Student: The target is the nitrogen fixation protein NifU from an unclassified Spiroplasma.

Target sequence: MTNREIMLKNYSEPEFKKELNGSNVVSEEYKSRSCNDDVVLFFNIDKTIIKEMTFMGEGCAVSTSNANLICKIFTNKNIQECKVIADEYLKMINNETFDRTIMGELLIFEDIRNQRSRKKCATLTMNTFINFITKFY

Starting binder: NSSKFEIPKDPYDRVLLSVLQAKQDPDLAAELAGTVVLSEKQIKGMAEYLDENVGEKIVEYAKKHGSKEAEESAKELLEKLKKKKAEEENQ

Predicted starting complex, target first:
């Protein structure tokens, strides 16, 4: 599949776009007053493993496909490993040196770093994830 | 379903897991955080998710099992939780 085909599938069939409920579920919301896109991340975590990660919110095709793919990748993954991936992803979008070997399908967003107007859409979800994690550093 | 919850040594993991366990098992949440010397950033983050009851349990655990510094940071967390509750009741 091409990068555009992967992005379109994640936008049109966003299987991870749903709320989670339960006693072990926590959420993190992006609260920007200057942006029409929003995201709420939901985490069902058992020990240090994200058993399921989902999102809700309104966004463009880039932000929606990005959120769906991130939730797919982070589900069933150790939360510290997810933090490493998120940090490296943000380096990629910000034109910094990054570890390509851990990006997987997130590499489809590499060229977005050259489109300033879409950069916020491509960073919304990972910034929300990092904001959640860094509350506890 | 015979697995026991393994308590990590990494202070970041303990703080996060304390928040995650707080509703289900406040005593475990206190054990997880009560020996950690909490930073101001961690106190701010924990206060977004914890209530005063869990804060009291963390202080009690820190008094019994934590360092002097861990007890002091737990008391700062509890004071923040008390201020948060007072502000919510005034709205």
């Amino acid at each position: 599949m091409t990068n555009r085909e992967i992005m379109l599938k994640n936008y049109s069939e966003p299987e991870f776009k749903k709320e989670l409920n339960g006693s072990n579920v926590v959420s993190e919301e992006y609260k920007s007053r200057s942006c029409n896109d929003d995201v709420v991340l939901f985490f069902n975590i058992d020990k240090t493993i994200i058993k399921e990660m989902t999102f809700m919110g309104e966004g463009c095709a880039v932000s929606t496909s990005n959120a769906n793919l991130i939730c797919k990748i982070f589900t069933n993954k150790n939360i510290q490993e997810c933090k490493v991936i998120a940090d490296e992803y943000l380096k990629m979008i910000n034109n910094e040196t990054f570890d390509r070997t851990i990006m997987g399908e997130l590499l489809i967003f590499e060229d977005i770093r050259n489109q300033r107007s879409r950069k916020k859409c491509a960073t919304l979800t990972m910034n929300t994830f990092i904001n959640f994690i860094t509350k506890f550093y | 379903n015979s697995s026991k919850f393994e308590i990590p040594k990494d202070p970041y993991d303990r703080v996060l897991l304390s928040v995650l366990q707080a509703k289900q098992d406040p005593d475990l949440a206190a054990e997880l955080a009560g020996t950690v010397v909490l930073s101001e950033k961690q106190i701010k983050g924990m206060a977004e998710y914890l209530d005063e009851n869990v804060g009291e349990k963390i202080v009690e655990y820190a008094k019994k099992h934590g360092s002097k510094e861990a007890e002091e940071s737990a008391k700062e967390l509890l004071e923040k939780l008390k201020k948060k509750k007072a502000e919510e009741e005034n709205q």

Tutor: Every structure and effect on binding here is computed, a prediction model's judgment of the interface rather than a measurement.

Student: What does tyrosine 12 to asparagine do, in the binder's first helix?

Tutor: It brings a large predicted gain. The starting binder has no reliably modelled placement, whereas this design settles with Asn12 against the target's Tyr137. Perhaps the bulky ring obstructs that approach. This becomes the parent.

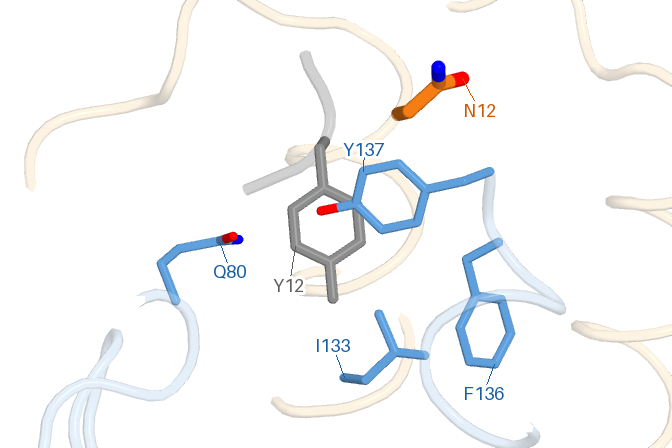
Tyrosine 12 to asparagine near target Phe136 and Tyr137, with the old side chain gray, the new one orange and target residues blue. Throughout, dashed lines are the polar contacts of just the one model drawn; only those that persist from model to model count as bonds in the text.

Student: And lysine 41 to tryptophan, in the binder's third helix?

Tutor: The predicted effect is negative. Tryptophan keeps lysine's hydrogen bond to the backbone of target Thr134, and also bonds to and leans on target Lys135. The added contacts don't explain the loss, and Lys41 stays.

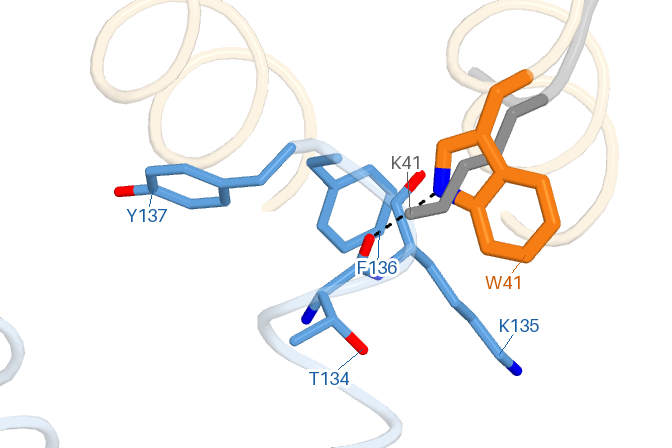
Tryptophan replacing lysine 41, beside target Thr134 and Lys135.

Student: What about aspartate 13 to asparagine with glutamate 48 to arginine?

Tutor: That is expected to be a much weaker binder. In the first helix, Asn13 preserves the hydrogen bonds to target Gln80 and Tyr137. In the third, Arg48 escapes a like charge at target Glu28 but turns a salt bridge with target Lys135 into repulsion. That reversal is a plausible cause, though the replacements aren't separated. Neither is kept.

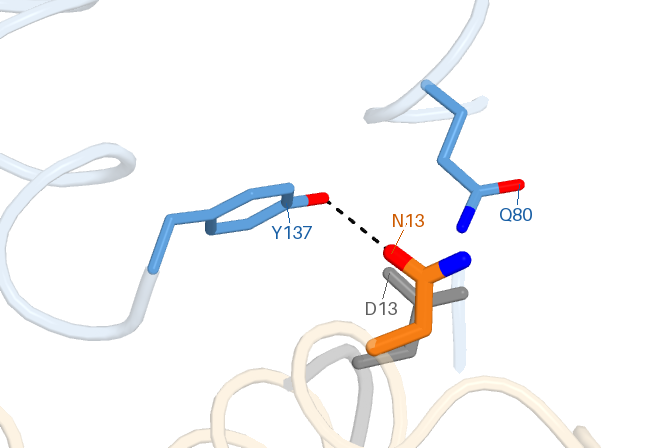
Aspartate 13 to asparagine, with target Gln80 and Tyr137.

Student: How does leucine 20 to asparagine fare, in the first helix?

Tutor: It gives a predicted loss. Leucine rests against the target's Ile45 and Phe132, while asparagine bonds to the backbone of target Asn24 instead. That bond probably cannot repay the lost hydrophobic contact, so leucine remains.

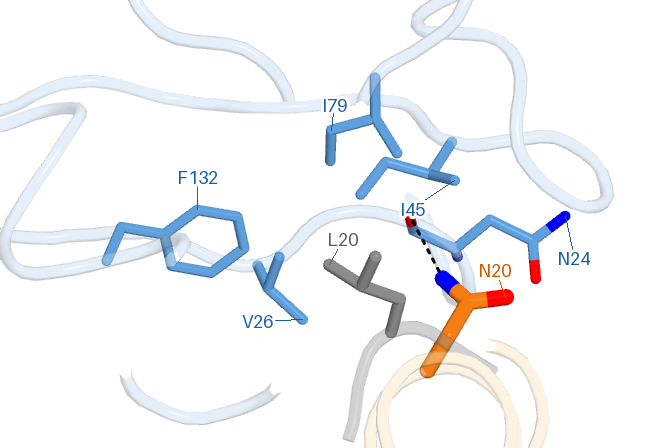
Leucine 20 to asparagine among target Asn24, Ile45 and Phe132.

Student: Suppose we combine glutamine 21 to asparagine and glutamine 24 to arginine, in the same helix?

Tutor: The predicted effect is strongly positive. Gln21 only grazes the target, but the shorter Asn21 lies against target Lys47 and hydrogen-bonds to its backbone. Arg24 retains contact with target Asn24, now with a backbone hydrogen bond, and reaches target Asp46, whose charge should suit it. Either replacement or both may be responsible, and both enter the new parent.

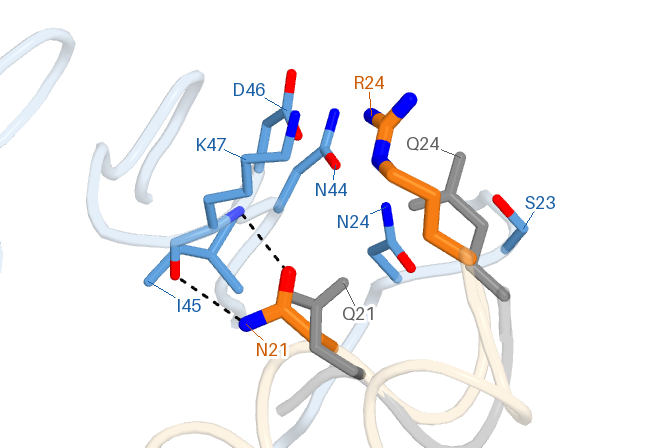
Glutamine 21 to asparagine and glutamine 24 to arginine, facing target Asn24, Asp46 and Lys47.

Student: What comes of leucine 16 to phenylalanine plus leucine 17 to glutamine, also in that helix?

Tutor: A large predicted loss. Phe16 gains target Ile45 and Ile79 but leaves Ile133, and Gln17 trades target Thr48 for Lys47. The binder's Leu20 also loses target Phe132. The larger ring may disturb the hydrophobic fit, but glutamine could share the blame. Both leucines stay.

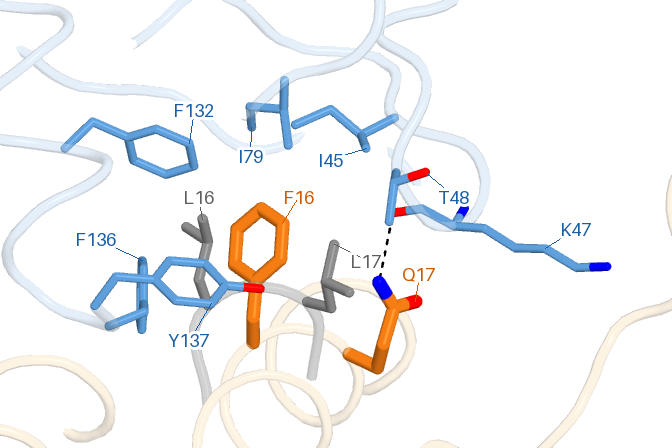
Leucine 16 to phenylalanine and leucine 17 to glutamine, with target Ile45, Lys47, Thr48, Ile79 and Phe132.

Student: And aspartate 13 to glutamate alongside valine 19 to isoleucine?

Tutor: Binding is expected to be far weaker. Glu13 touches target Gln80 but lacks aspartate's hydrogen bonds to it and to Tyr137. Ile19, further along the helix, meets target Phe136 as valine does. Glutamate may be too long for those bonds, although its effect isn't isolated. The parent stands.

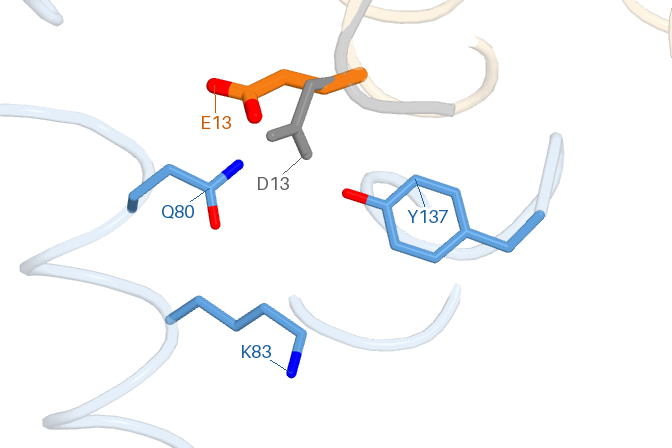
Aspartate 13 to glutamate near target Gln80 and Tyr137.

Student: What happens with leucine 20 to aspartate?

Tutor: The predicted effect is strongly negative, and the binder has no dependable placement. The parent's Leu20 nestles among target Val26, Ile45, Ile79 and Phe132. Burying a charge there is probably costlier still than burying neutral asparagine, so leucine is retained.

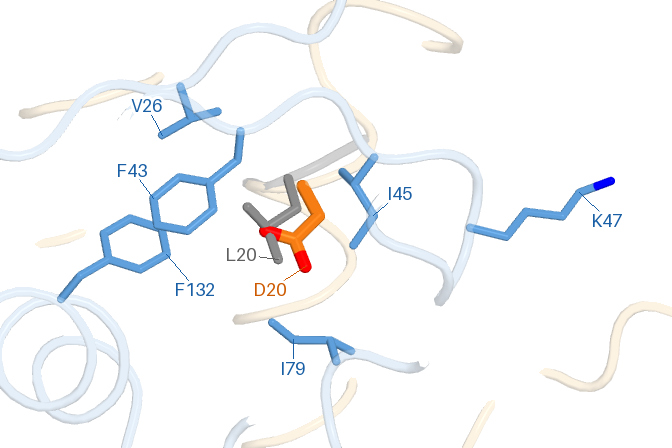
Leucine 20 to aspartate, overlaid on the parent's pose amid target Val26, Ile45, Ile79 and Phe132.

Student: How about lysine 23 to phenylalanine with methionine 46 to tryptophan?

Tutor: This pair gives a large predicted loss and leaves the pose uncertain. Lys23, in the first helix, lies along target Ser23 and Asn24 and bonds to the backbone of Val25. Met46, in the third, touches target Phe136. Phenylalanine's side chain cannot hydrogen-bond and tryptophan may crowd its site, so either could be responsible. Both are dropped.

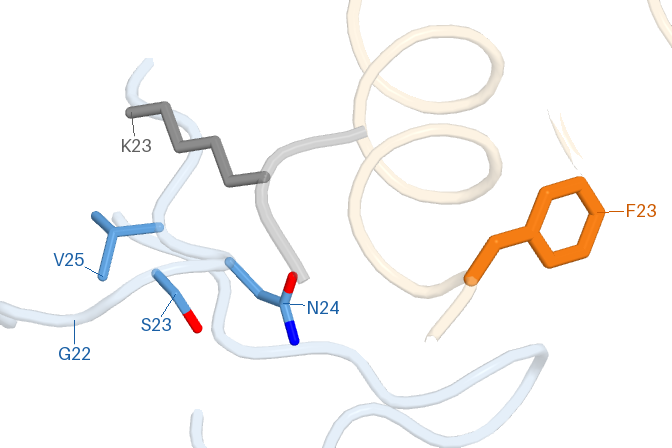
Lysine 23 to phenylalanine, superimposed on the parent's pose by target Ser23, Asn24 and Val25.

Student: What does asparagine 21 to aspartate do?

Tutor: It is expected to make a much weaker binder. The contact and backbone bond with target Lys47 survive, but a negative charge now sits near target Asp46. Since the shape hardly changes, repulsion is the likely cause. Asn21 stays.

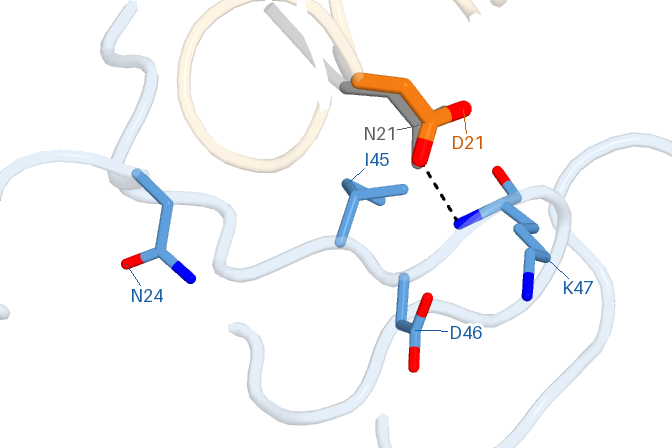
Asparagine 21 to aspartate beside target Asp46 and Lys47.

Student: And valine 15 to phenylalanine together with lysine 23 to arginine, both in the first helix?

Tutor: The predicted loss is large. Phe15 still meets target Phe136, and Arg23 keeps lysine's contacts with the target's loop. Elsewhere, the binder's Leu16 loses target Tyr137, and its Lys41 switches backbone partners from target Thr134 to Tyr137. Extra bulk may shift the fit, but the contacts single out neither replacement, and neither is adopted.

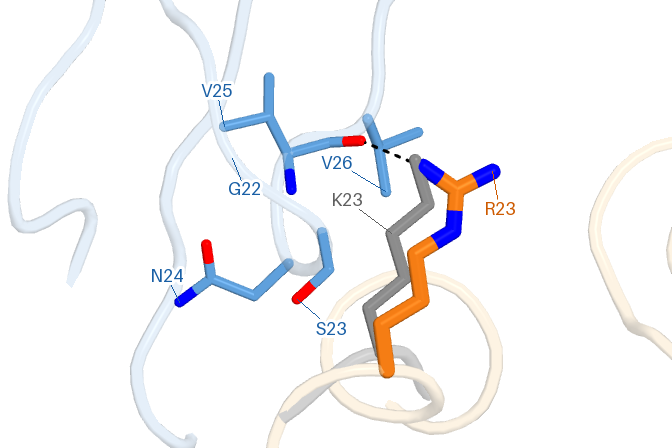
Lysine 23 to arginine along target Ser23, Asn24 and Val25.

Student: What about asparagine 12 to valine?

Tutor: Its predicted effect is negative. Valine still touches target Tyr137, but the binder's Asp13 and Leu16 lose their bond and contact, respectively, with that ring. Valine branches close to the backbone, which may fit this helical position poorly. The parent keeps asparagine.

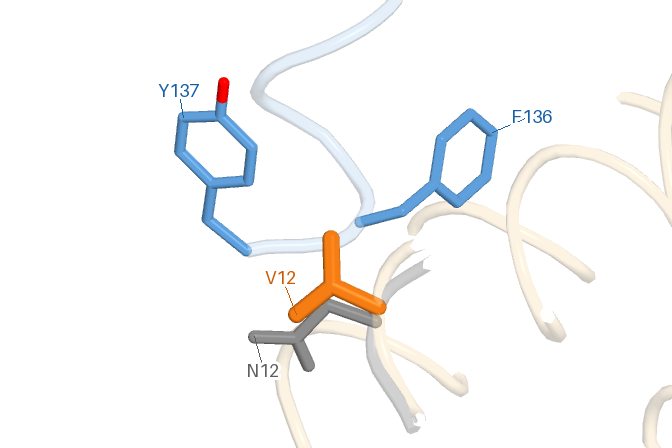
Valine replacing asparagine 12, near target Phe136 and Tyr137.

Student: How does leucine 16 to isoleucine do with glutamine 42 to aspartate?

Tutor: There is a large predicted loss, with no trustworthy pose. Leu16 normally fits against target Phe132, Ile133, Phe136 and Tyr137, while Gln42, in the third helix, touches Phe136 and bonds to its backbone. Isoleucine changes the shape, and aspartate's side chain cannot donate a hydrogen bond. Either might matter, and both are discarded.

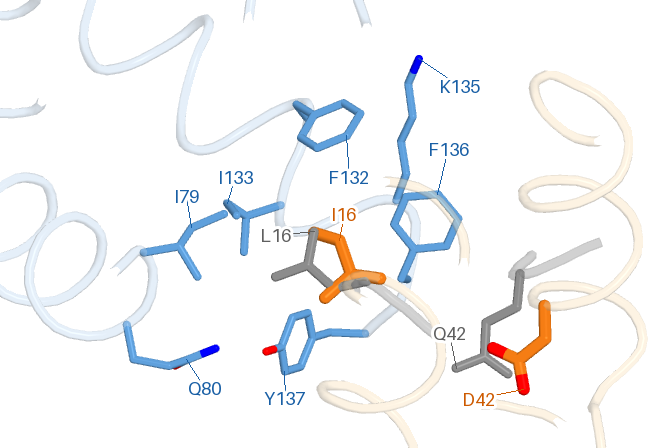
Leucine 16 to isoleucine and glutamine 42 to aspartate, around target Phe132, Ile133, Phe136 and Tyr137.

Student: And valine 15 to alanine plus asparagine 21 to valine?

Tutor: Expect a far weaker binder. Ala15 still reaches target Phe136, but Val21 gives up target Lys47 without finding a steady partner, and the binder's Arg24 loses target Asp46. The missing hydrogen bond to Lys47 is a reasonable suspect, though alanine may contribute. The parent is unchanged.

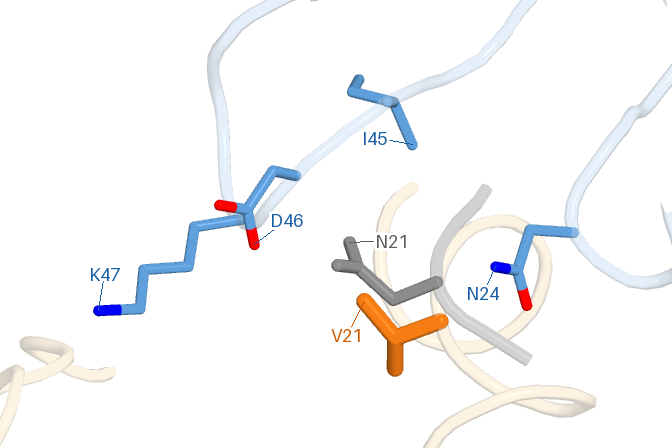
Asparagine 21 to valine near target Asp46 and Lys47.

Student: What does leucine 16 to valine do?

Tutor: It produces a predicted loss. Valine holds target Ile133, Phe136 and Tyr137 but no longer reaches Phe132. With the phenylalanine and isoleucine designs also faring poorly, leucine's particular shape seems to matter, and it stays.

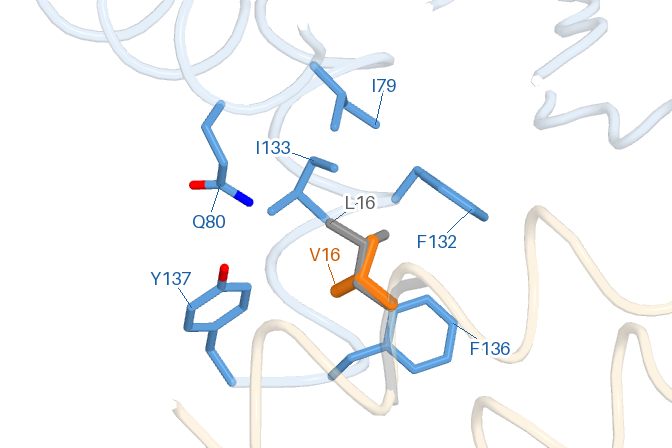
Leucine 16 to valine among target Phe132, Ile133, Phe136 and Tyr137.

Student: And asparagine 12 to alanine?

Tutor: The predicted effect is about neutral. Alanine also rests against target Tyr137, and the binder's Val19 picks up target Phe132. Asparagine's amide thus seems dispensable, suggesting that compactness without valine's branching is what counts. With no clear gain, Asn12 remains.

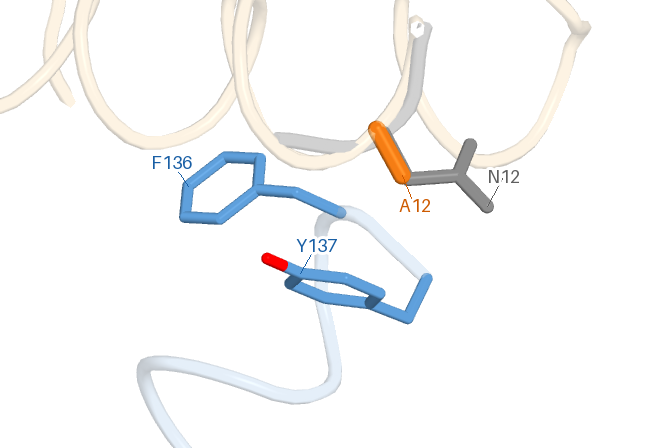
Asparagine 12 to alanine beside target Phe136 and Tyr137.

Student: How does leucine 17 to methionine fare?

Tutor: This design is expected to bind more weakly. Methionine keeps leucine's contact with target Thr48 and adds Ile79, so the contacts offer no explanation. Leu17 is kept.

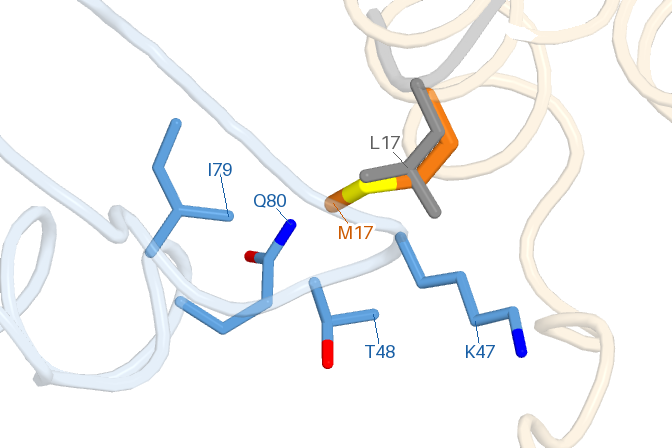
Leucine 17 to methionine, with target Thr48 and Ile79.

Student: What about asparagine 21 to arginine?

Tutor: The predicted effect is strongly negative. Arginine loses the bond to target Lys47 and makes no lasting target contact, while the binder's Leu16 leaves target Phe132 and Ile133. A long, charged side chain apparently cannot stand in for the short amide, so it is not adopted.

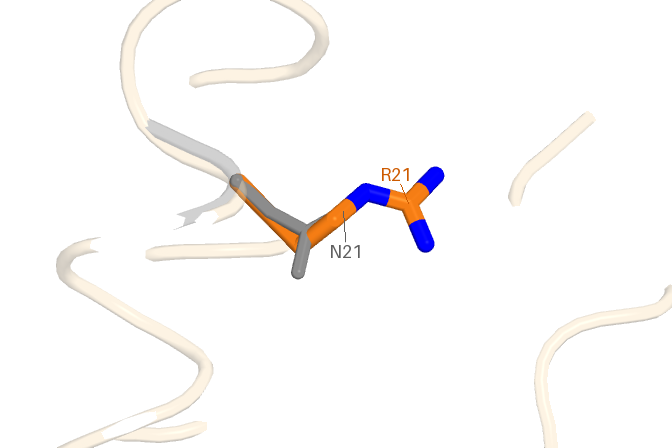
Asparagine 21 to arginine, with the parent overlaid on the new pose and no target residue near enough to draw.

Student: Which design comes out best overall?

Tutor: The parent carrying tyrosine 12 to asparagine, glutamine 21 to asparagine and glutamine 24 to arginine. It has a confidently modelled interface and a large predicted gain over the start.

Final binder: NSSKFEIPKDPNDRVLLSVLNAKRDPDLAAELAGTVVLSEKQIKGMAEYLDENVGEKIVEYAKKHGSKEAEESAKELLEKLKKKKAEEENQ

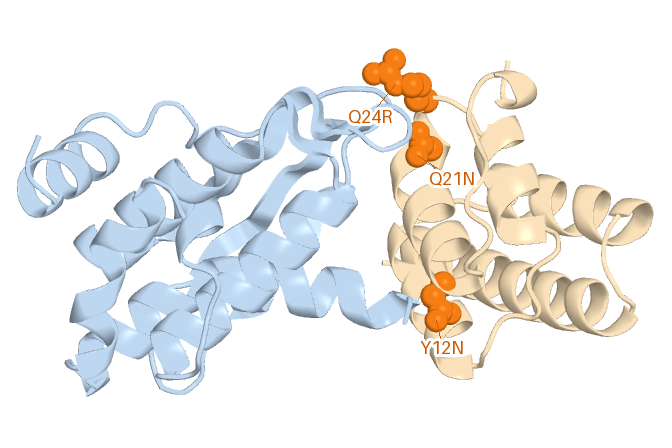
The final complex, with the target pale blue, the binder pale orange and side chains that differ from the start as orange spheres.

Student: So what does this target want from a binder?

Tutor: The predictions favor leucines at binder positions 16 and 20, covering the hydrophobic surface around target Phe132, with Leu17 against target Thr48. The binder's Val15, Val19, Gln42, Met46 and Tyr49 gather around target Phe136.

At the edges, they favor compact asparagine or alanine at binder position 12 and a short, neutral amide at 21, bonding to the backbone of target Lys47. The best design also pairs binder Asp13 with target Gln80 and Tyr137, binder Lys23 with target Val25, binder Arg24 with target Asp46, and binder Glu48 with target Lys135, though these positions change only in combination.

The predictions disfavor tyrosine or valine at binder position 12, shortening Leu16, polar groups at 20, and either charge at 21. They also caution against adding bulk just for contact, since Trp41 and Met17 touch more of the target yet are predicted to weaken binding.